# Nanobody swaps against the PDZ domain of human PDZ and LIM domain protein 5

Target PDZ domain: SNYSVSLVGPAPWGFRLQGGKDFNMPLTISSLKDGGKAAQANVRIGDVVLSIDGINAQGMTHLEAQNKIKGCTGSLNMTLQRAS

Starting nanobody (VHH): EVQLVESGGGVVQPGRSLRLSCAASGFSISDSLMHWVRQAPGKGLEWIGNIEKDRPPLYNPSLKSLVTISRDDSTNTLYLQMNSLRAEDTAIYYCARTKDDDDDDFMPGYPTYWGKGTLVTVSS

Backbone model:
Amino acid sequence: SNYSVSLVGPAPWGFRLQGGKDFNMPLTISSLKDGGKAAQANVRIGDVVLSIDGINAQGMTHLEAQNKIKGCTGSLNMTLQRAS
Amino acid sequence: EVQLVESGGGVVQPGRSLRLSCAASGFSISDSLMHWVRQAPGKGLEWIGNIEKDRPPLYNPSLKSLVTISRDDSTNTLYLQMNSLRAEDTAIYYCARTKDDDDDDFMPGYPTYWGKGTLVTVSS
């Protein structure tokens, strides 16, 4: 199922990504910092990132996603698909 | 010096199983996010999955039922078990490492250290 989170800035956001178009894999949450912002917002390892600040993430390379997230200063808004 | 040396590749018949090994030196795999990545001839890279300490492996959903990643911290070795191999699994298989950095968001899920790869050819 899809869900949205809004993480209040500034970074760090408390998660890492894996995948991207350049790896033929959906952008996926690969780790969470215990007690970090993403963990507190109930993001889970294995969730697929669908959008970053309203921009479709499904066609991004790994670096494109990283750069988009770095450009977020006041908040980071994502939609995600929960792993089944 | 960080080194990752894959082994266990070769020619194998379709339907068979194969286990690849990655001997790591110069660091402890328990301190790192470790990955398997493959590249089929003429294709881009494909991330198979990763593993880190105290968490279950995370797999590419398209490969989840076919592969198992494990590690042995006492021998500093990463493993990839592949079952029911098909011709499309022919590829160079790479062991890779993301160094575990302090609380740095975004950085890195991308592997920064790579082995030389081991070739797996699935052919009847």

The target site comprised the strand segments F15–Q18 and T28–L32, helix residues H62, Q66 and I69, and nearby residues including P12, F23–P26, K33, I45 and G46. Numbering is sequential along each chain and follows no antibody scheme.

All structures and outcomes were computed by a prediction model, and none was confirmed by experiment. Each candidate was compared with the parent, the best design at that point. Every swap was in the binder.

## 1. F106→Y

F106→Y in CDR3 left the ranking about the same. The model could not place the nanobody reliably with or without the added hydroxyl, so there were no contacts to interpret. The starting design remained the parent.

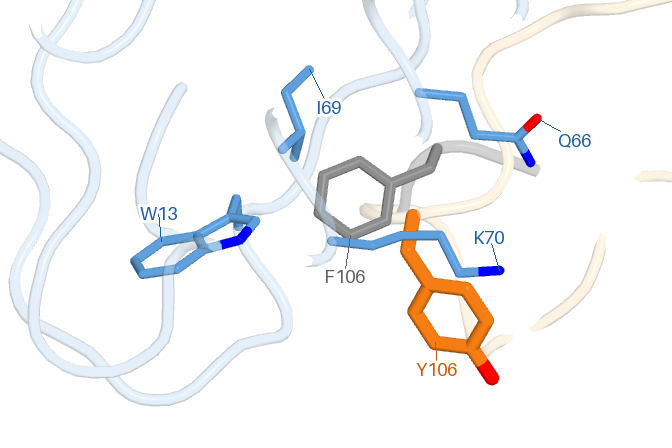
F106→Y, with the old side chain gray, the new one orange, and target W13, Q66, I69 and K70 blue. Throughout, dashed lines are the polar contacts of just the one model drawn; the text goes by what most predictions agree on, which may be fewer bonds.

## 2. D103→Y/D105→Y/F106→T/M107→E

The CDR3 set D103→Y/D105→Y/F106→T/M107→E ranked worse and was dropped. Neither design had a dependable pose, which left the decline unexplained.

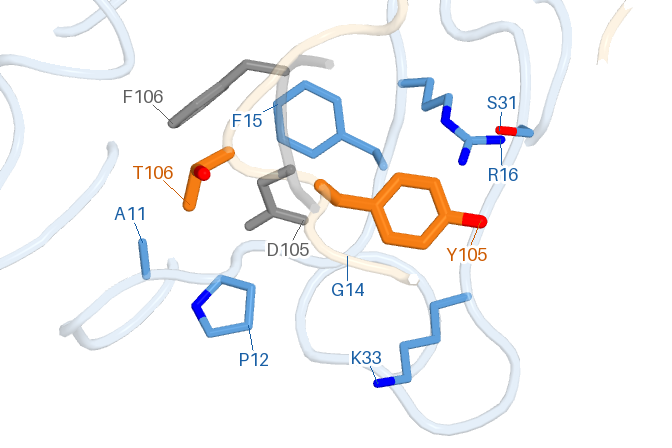
D105→Y and F106→T, with target residues including P12, F15, R16 and K33.

## 3. F106→R/P108→S/G109→D/K110 from Y110

With F106→R/P108→S/G109→D/Y110→K in CDR3, predicted affinity was far higher, and this candidate became the parent. A well-defined pose emerged. Binder D109 paired its backbone with target L17, formed a salt bridge with target R16 and hydrogen-bonded to target S30. Binder R106 made a backbone hydrogen bond to R16, binder S108 bonded to target H62, and binder K110 lay against target F23 and H62.

Replacing proline may have helped the loop run alongside the target strand, but no single swap could be credited.

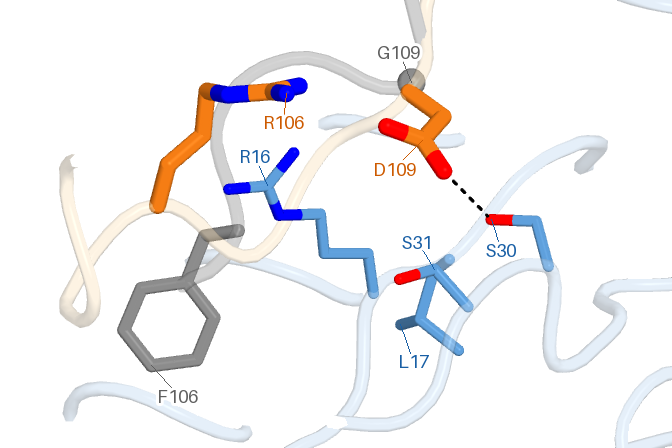
F106→R and G109→D, with the old binder laid onto the new pose beside target R16, L17, S30 and S31.

## 4. N50→Q/D103→E/R106→W/S108→L

N50→Q/D103→E/R106→W/S108→L, spanning CDR2 and CDR3, underperformed badly in silico. In the parent, binder N50 had hydrogen-bonded to target Q18, binder D103 and R106 to target R16, and binder S108 to target H62. With all four side chains enlarged, the model no longer settled on a pose. Crowding was plausible, though the responsible swap was unknown.

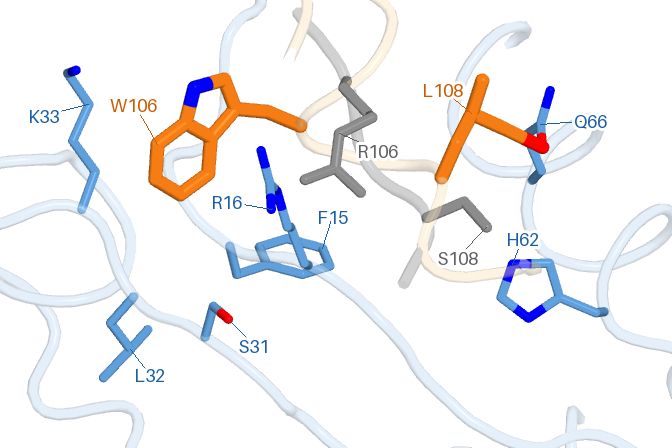
R106→W and S108→L, with target residues including R16, H62 and Q66.

## 5. P111→W

The CDR3 swap P111→W was predicted to be very harmful. The proline had only grazed target F23, yet its replacement left no reliable pose. It may have held the loop in shape, or the indole may have been too large to fit.

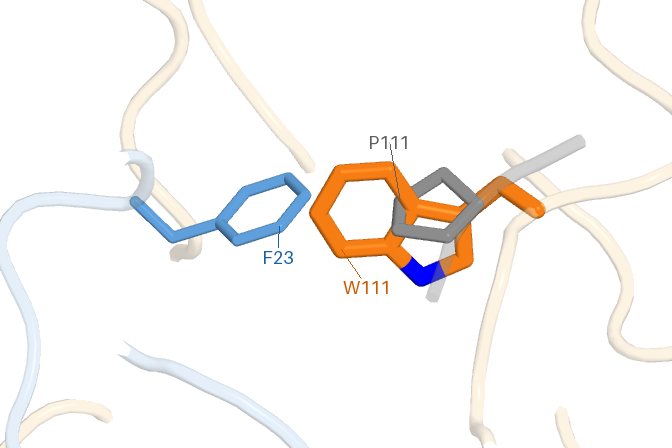
P111→W beside target F23.

## 6. D109→L

Predicted affinity was far lower with D109→L in CDR3. Aspartate had supplied a salt bridge to target R16 and a hydrogen bond to target S30. A leucine side chain can make neither, and the pose became uncertain, suggesting that this polar patch needed a polar partner.

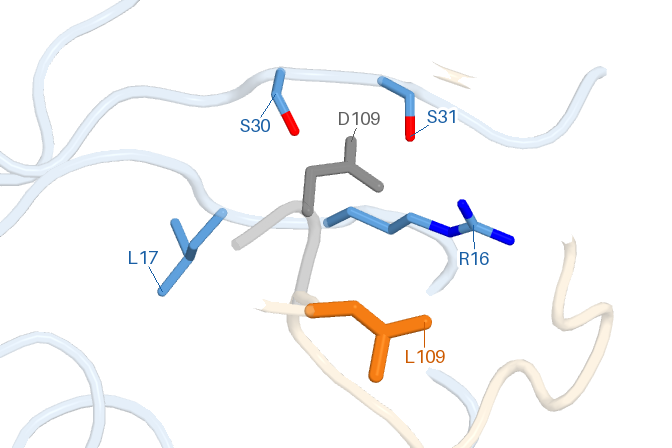
D109→L with target R16, L17, S30 and S31.

## 7. R55→N/D105→F/S108→L/D109→Y

R55→N/D105→F/S108→L/D109→Y, in CDR2 and CDR3, ranked far worse and gave no trustworthy pose. Binder R55 and D105 had been marginal contacts, whereas S108 and D109 had bonded to the target's helix and strands. Given candidate 6, losing D109 was a likely contributor, but it was not isolated here.

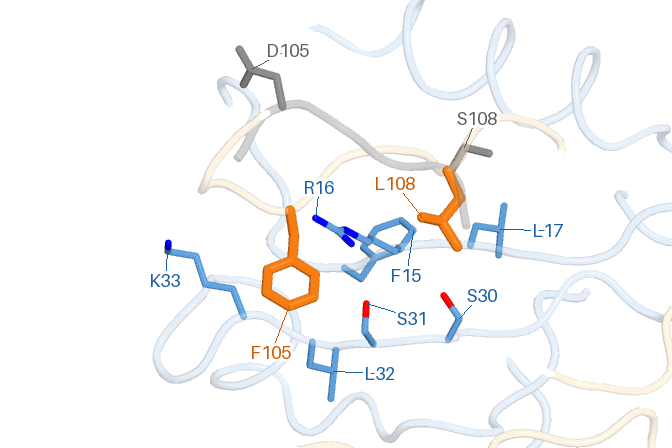
S108→L and D105→F, with target F15–L17 and S30–K33.

## 8. D103→E

D103→E, which lengthened a CDR3 side chain by one methylene, underperformed in silico. The aspartate's backbone hydrogen bond to target R16 vanished, and glutamate found no lasting partner. Binder R106 also lost its bond to R16, and binder D104 its salt bridge to target K33. New contacts, including a salt bridge from binder E52 to R16, apparently did not make up for the disturbed loop.

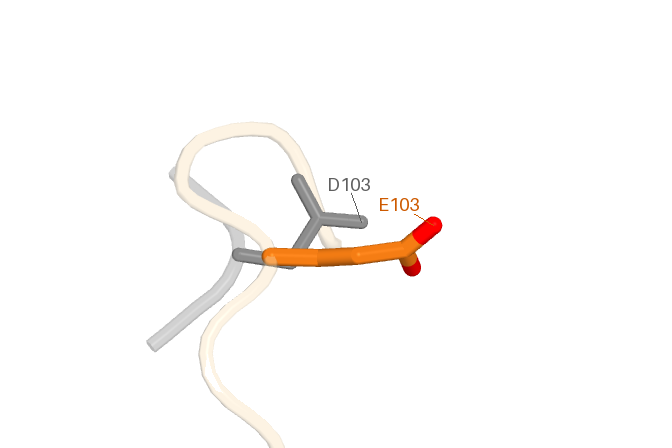
D103→E, with no target residue near enough to be drawn.

## 9. M107→V

M107→V in CDR3 outperformed the parent by a wide margin in silico and was carried forward. Methionine had reached target I69 and made a backbone hydrogen bond to target Q66. Valine rested against Q66 instead and kept the backbone pairing with target L17.

Binder S108 gained contact with Q66, and binder D109 gained a hydrogen bond to target S31 while giving up its salt bridge to R16. A short, β-branched residue favors extended backbones, so valine may have seated the loop better along the strand.

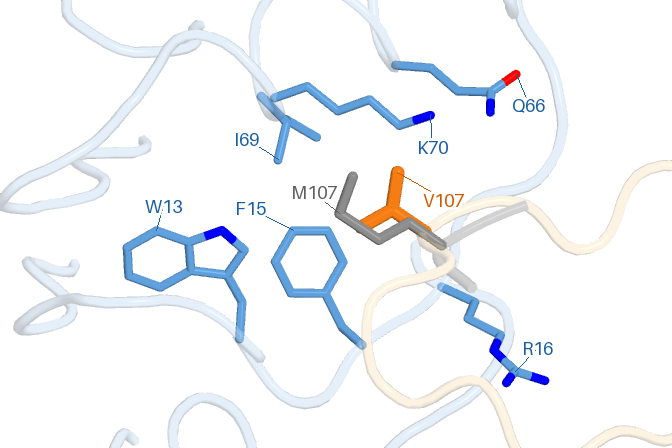
M107→V, with target residues including F15, Q66 and I69.

## 10. L58→T

In CDR2, L58→T was predicted to be harmful. Leucine had covered target S30 and G46, while threonine only brushed target Q18 and I45. The shorter, more polar side chain probably buried less of the sheet surface, and L58 stayed.

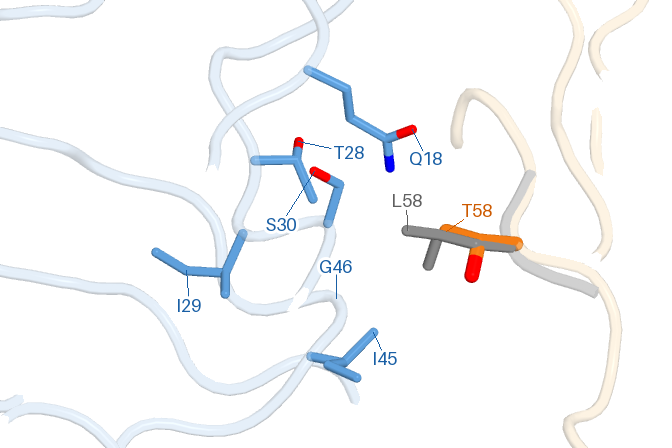
L58→T, with target Q18, T28–S30, I45 and G46.

## 11. N50→T

In CDR2, N50→T was predicted to be helpful, and it joined the parent. Like asparagine, threonine hydrogen-bonded to target Q18, but it also nestled against that residue, perhaps through its methyl group. Binder L58 gained contact with target T28 and binder D101 a backbone hydrogen bond to target R16, although binder R55 lost its bond to the target S30 backbone.

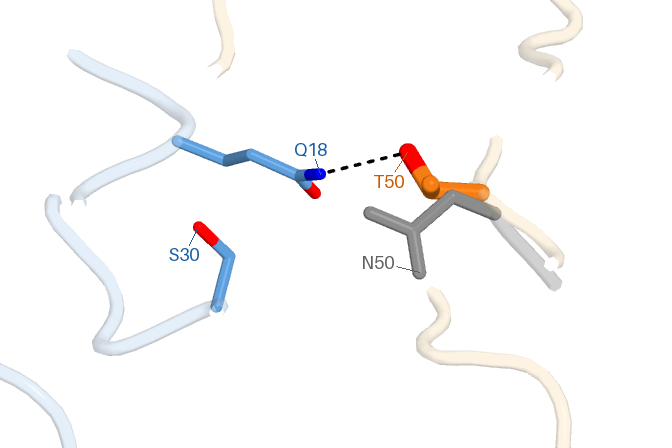
N50→T beside target Q18 and S30.

## 12. D105→R

The charge reversal D105→R in CDR3 was predicted to be harmless but brought no gain, so it was not kept. Aspartate had skimmed target A11 and P12, and arginine made no persistent contact. Charge seemed to matter little at this edge of the interface.

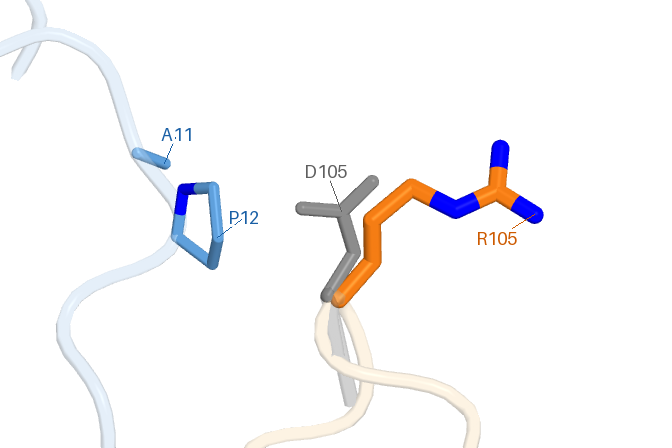
D105→R near target A11 and P12.

## 13. R55→G/V107→L/D109→G/K110→L

R55→G/V107→L/D109→G/K110→L, across CDR2 and CDR3, lowered predicted affinity sharply. Backbone pairing with target L17 survived, binder L107 touched target F15, Q66 and I69, and binder L110 kept the lysine's neighbors. However, binder G109 lacked the hydrogen bonds to target S30 and S31, binder G55 no longer met target I45, and binder T50 lost its hold on target Q18. The polar losses may have outweighed the added packing, though the swaps could not be judged separately.

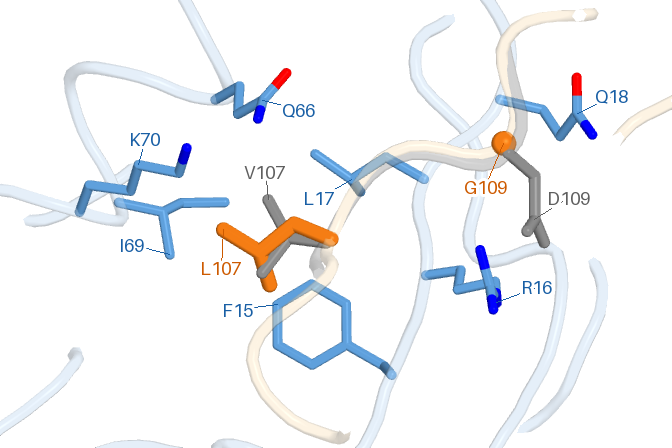
V107→L and D109→G, with target F15–Q18, Q66, I69 and K70.

## 14. R106→F

R106→F, restoring the starting residue in CDR3, ranked worse. Phenylalanine still leaned on target R16 and removed a close pair of positive charges, but the backbone hydrogen bond at this position disappeared. Binder D101 and D103 lost their bonds to R16 too. The ring probably upset that polar network by more than the new contacts of binder D104, V107 and S108 could repay.

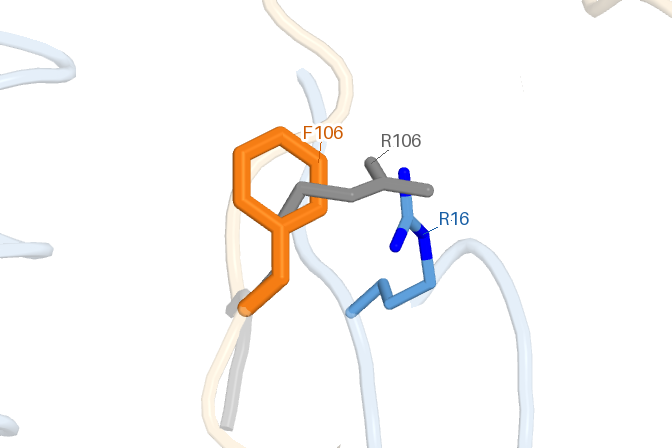
R106→F beside target R16.

## 15. D103→A

Trimming CDR3 with D103→A left predicted affinity essentially unchanged, and the parent stood. Binder positions 103 and 101 lost their bonds to target R16, while binder R55 gained one to the target S30 backbone and binder D109 one to target Q18. These shifts may have canceled out. The carboxylate seemed dispensable, so glutamate's earlier cost may have come from its length, albeit in a different parent.

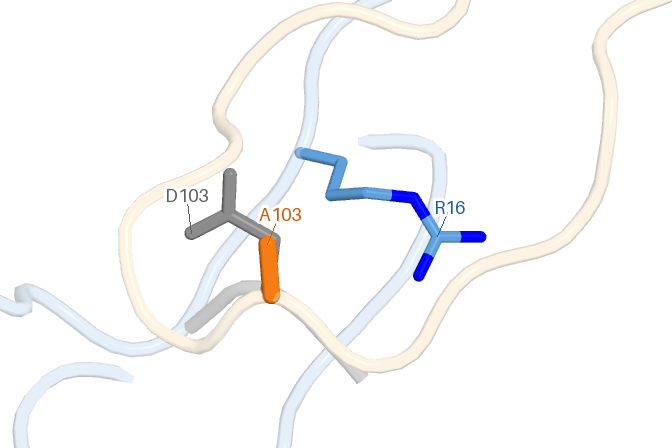
D103→A near target R16.

## 16. D105→F

D105→F in CDR3 underperformed in silico. The ring sat more fully on target A11 and P12 than aspartate had, while binder T50, L58 and D101 lost contacts with target Q18, T28 and R16, respectively. The latter two losses had been tolerated in candidate 15, so the contacts did not clearly explain the decline.

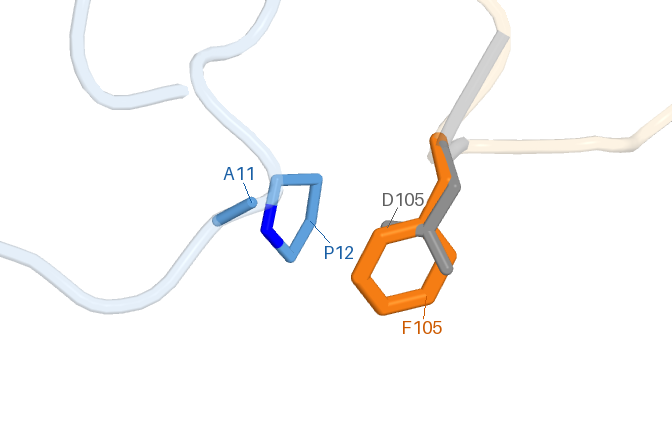
D105→F with target A11 and P12.

## 17. D109→K

The candidate carrying D109→K in CDR3 ranked far worse. Aspartate had fitted among target R16, Q18, S30 and S31, whereas with lysine the complex could not be modelled with confidence. A long, positive side chain probably suited neither the space nor the neighboring arginine.

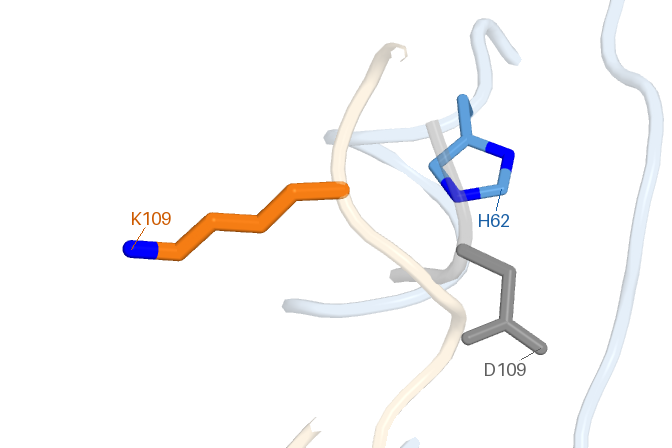
D109→K, with the old binder laid onto the new pose and target H62 drawn.

## 18. R106→Q

R106→Q in CDR3 ranked about level with the parent and was not adopted. Glutamine kept the backbone hydrogen bond and close contact with target R16, removed the like-charge pairing and bonded to target Q66. Binder T50 and D101 lost some contact elsewhere. Set beside phenylalanine, this suggested that a flexible polar side chain mattered more here than charge.

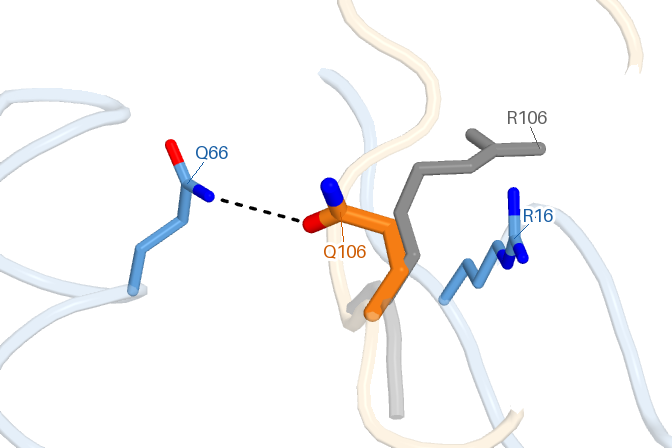
R106→Q with target R16 and Q66.

## 19. D109→G

On its own, the CDR3 swap D109→G gave far lower predicted affinity. Glycine preserved the backbone pairing with target L17 but lost the hydrogen bonds to target S30 and S31 and the contacts with target R16 and Q18. Backbone pairing alone appeared insufficient, and added flexibility may also have hurt.

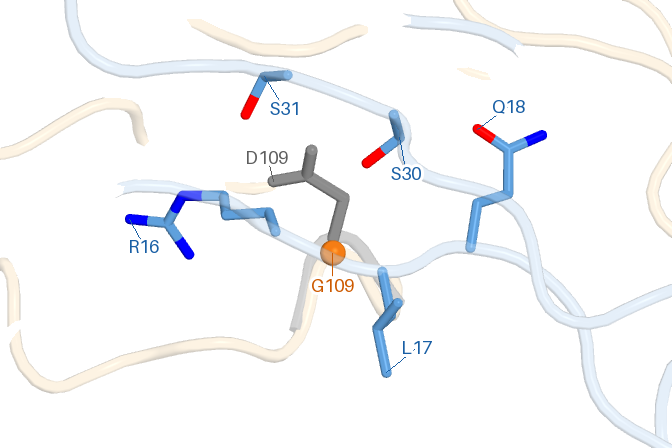
D109→G, with target R16–Q18, S30 and S31.

## The best design and what the target wants

Candidate 11 was the best overall. It carried N50→T/F106→R/M107→V/P108→S/G109→D/Y110→K, ranked far better than the start and had a confidently predicted interface.

Final nanobody: EVQLVESGGGVVQPGRSLRLSCAASGFSISDSLMHWVRQAPGKGLEWIGTIEKDRPPLYNPSLKSLVTISRDDSTNTLYLQMNSLRAEDTAIYYCARTKDDDDDDRVSDKPTYWGKGTLVTVSS

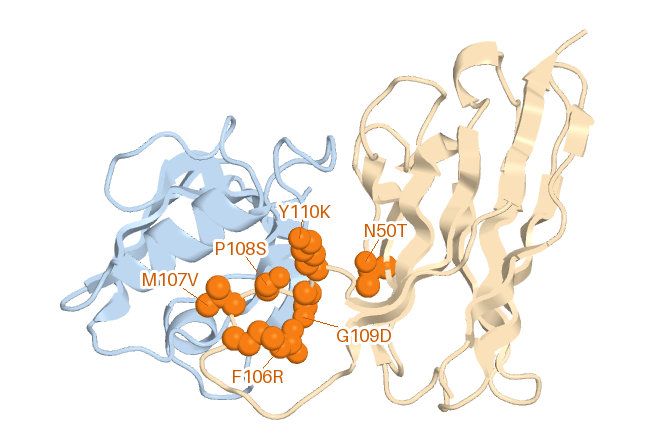
The final complex, with the target pale blue, the binder pale orange and side chains that differ from the start as orange spheres.

The predictions favored a CDR3 that paired with the backbone of target L17 through binder positions 107 and 109. Valine did much better than methionine at 107. Aspartate at 109, bonded to target S30 and S31, was the clearest preference, since leucine, lysine and glycine each ranked far worse. Binder position 106 suited arginine or glutamine against target R16, which also formed salt bridges with binder D100 and D101. Binder S108 and K110 met target H62, though neither was tested alone.

In CDR2, the predictions favored threonine at 50 against target Q18 and leucine at 58 over target T28 and S30. Binder framework residues L45, E46, W47, N60 and P61 covered the target's F23–P26 loop but were never varied.

Besides replacing D109, the binder changes to avoid in these models were phenylalanine at 105 or 106, tryptophan in place of P111, glutamate at 103 and threonine at 58. Added hydrophobic bulk was no substitute for a close polar fit along the target's strands.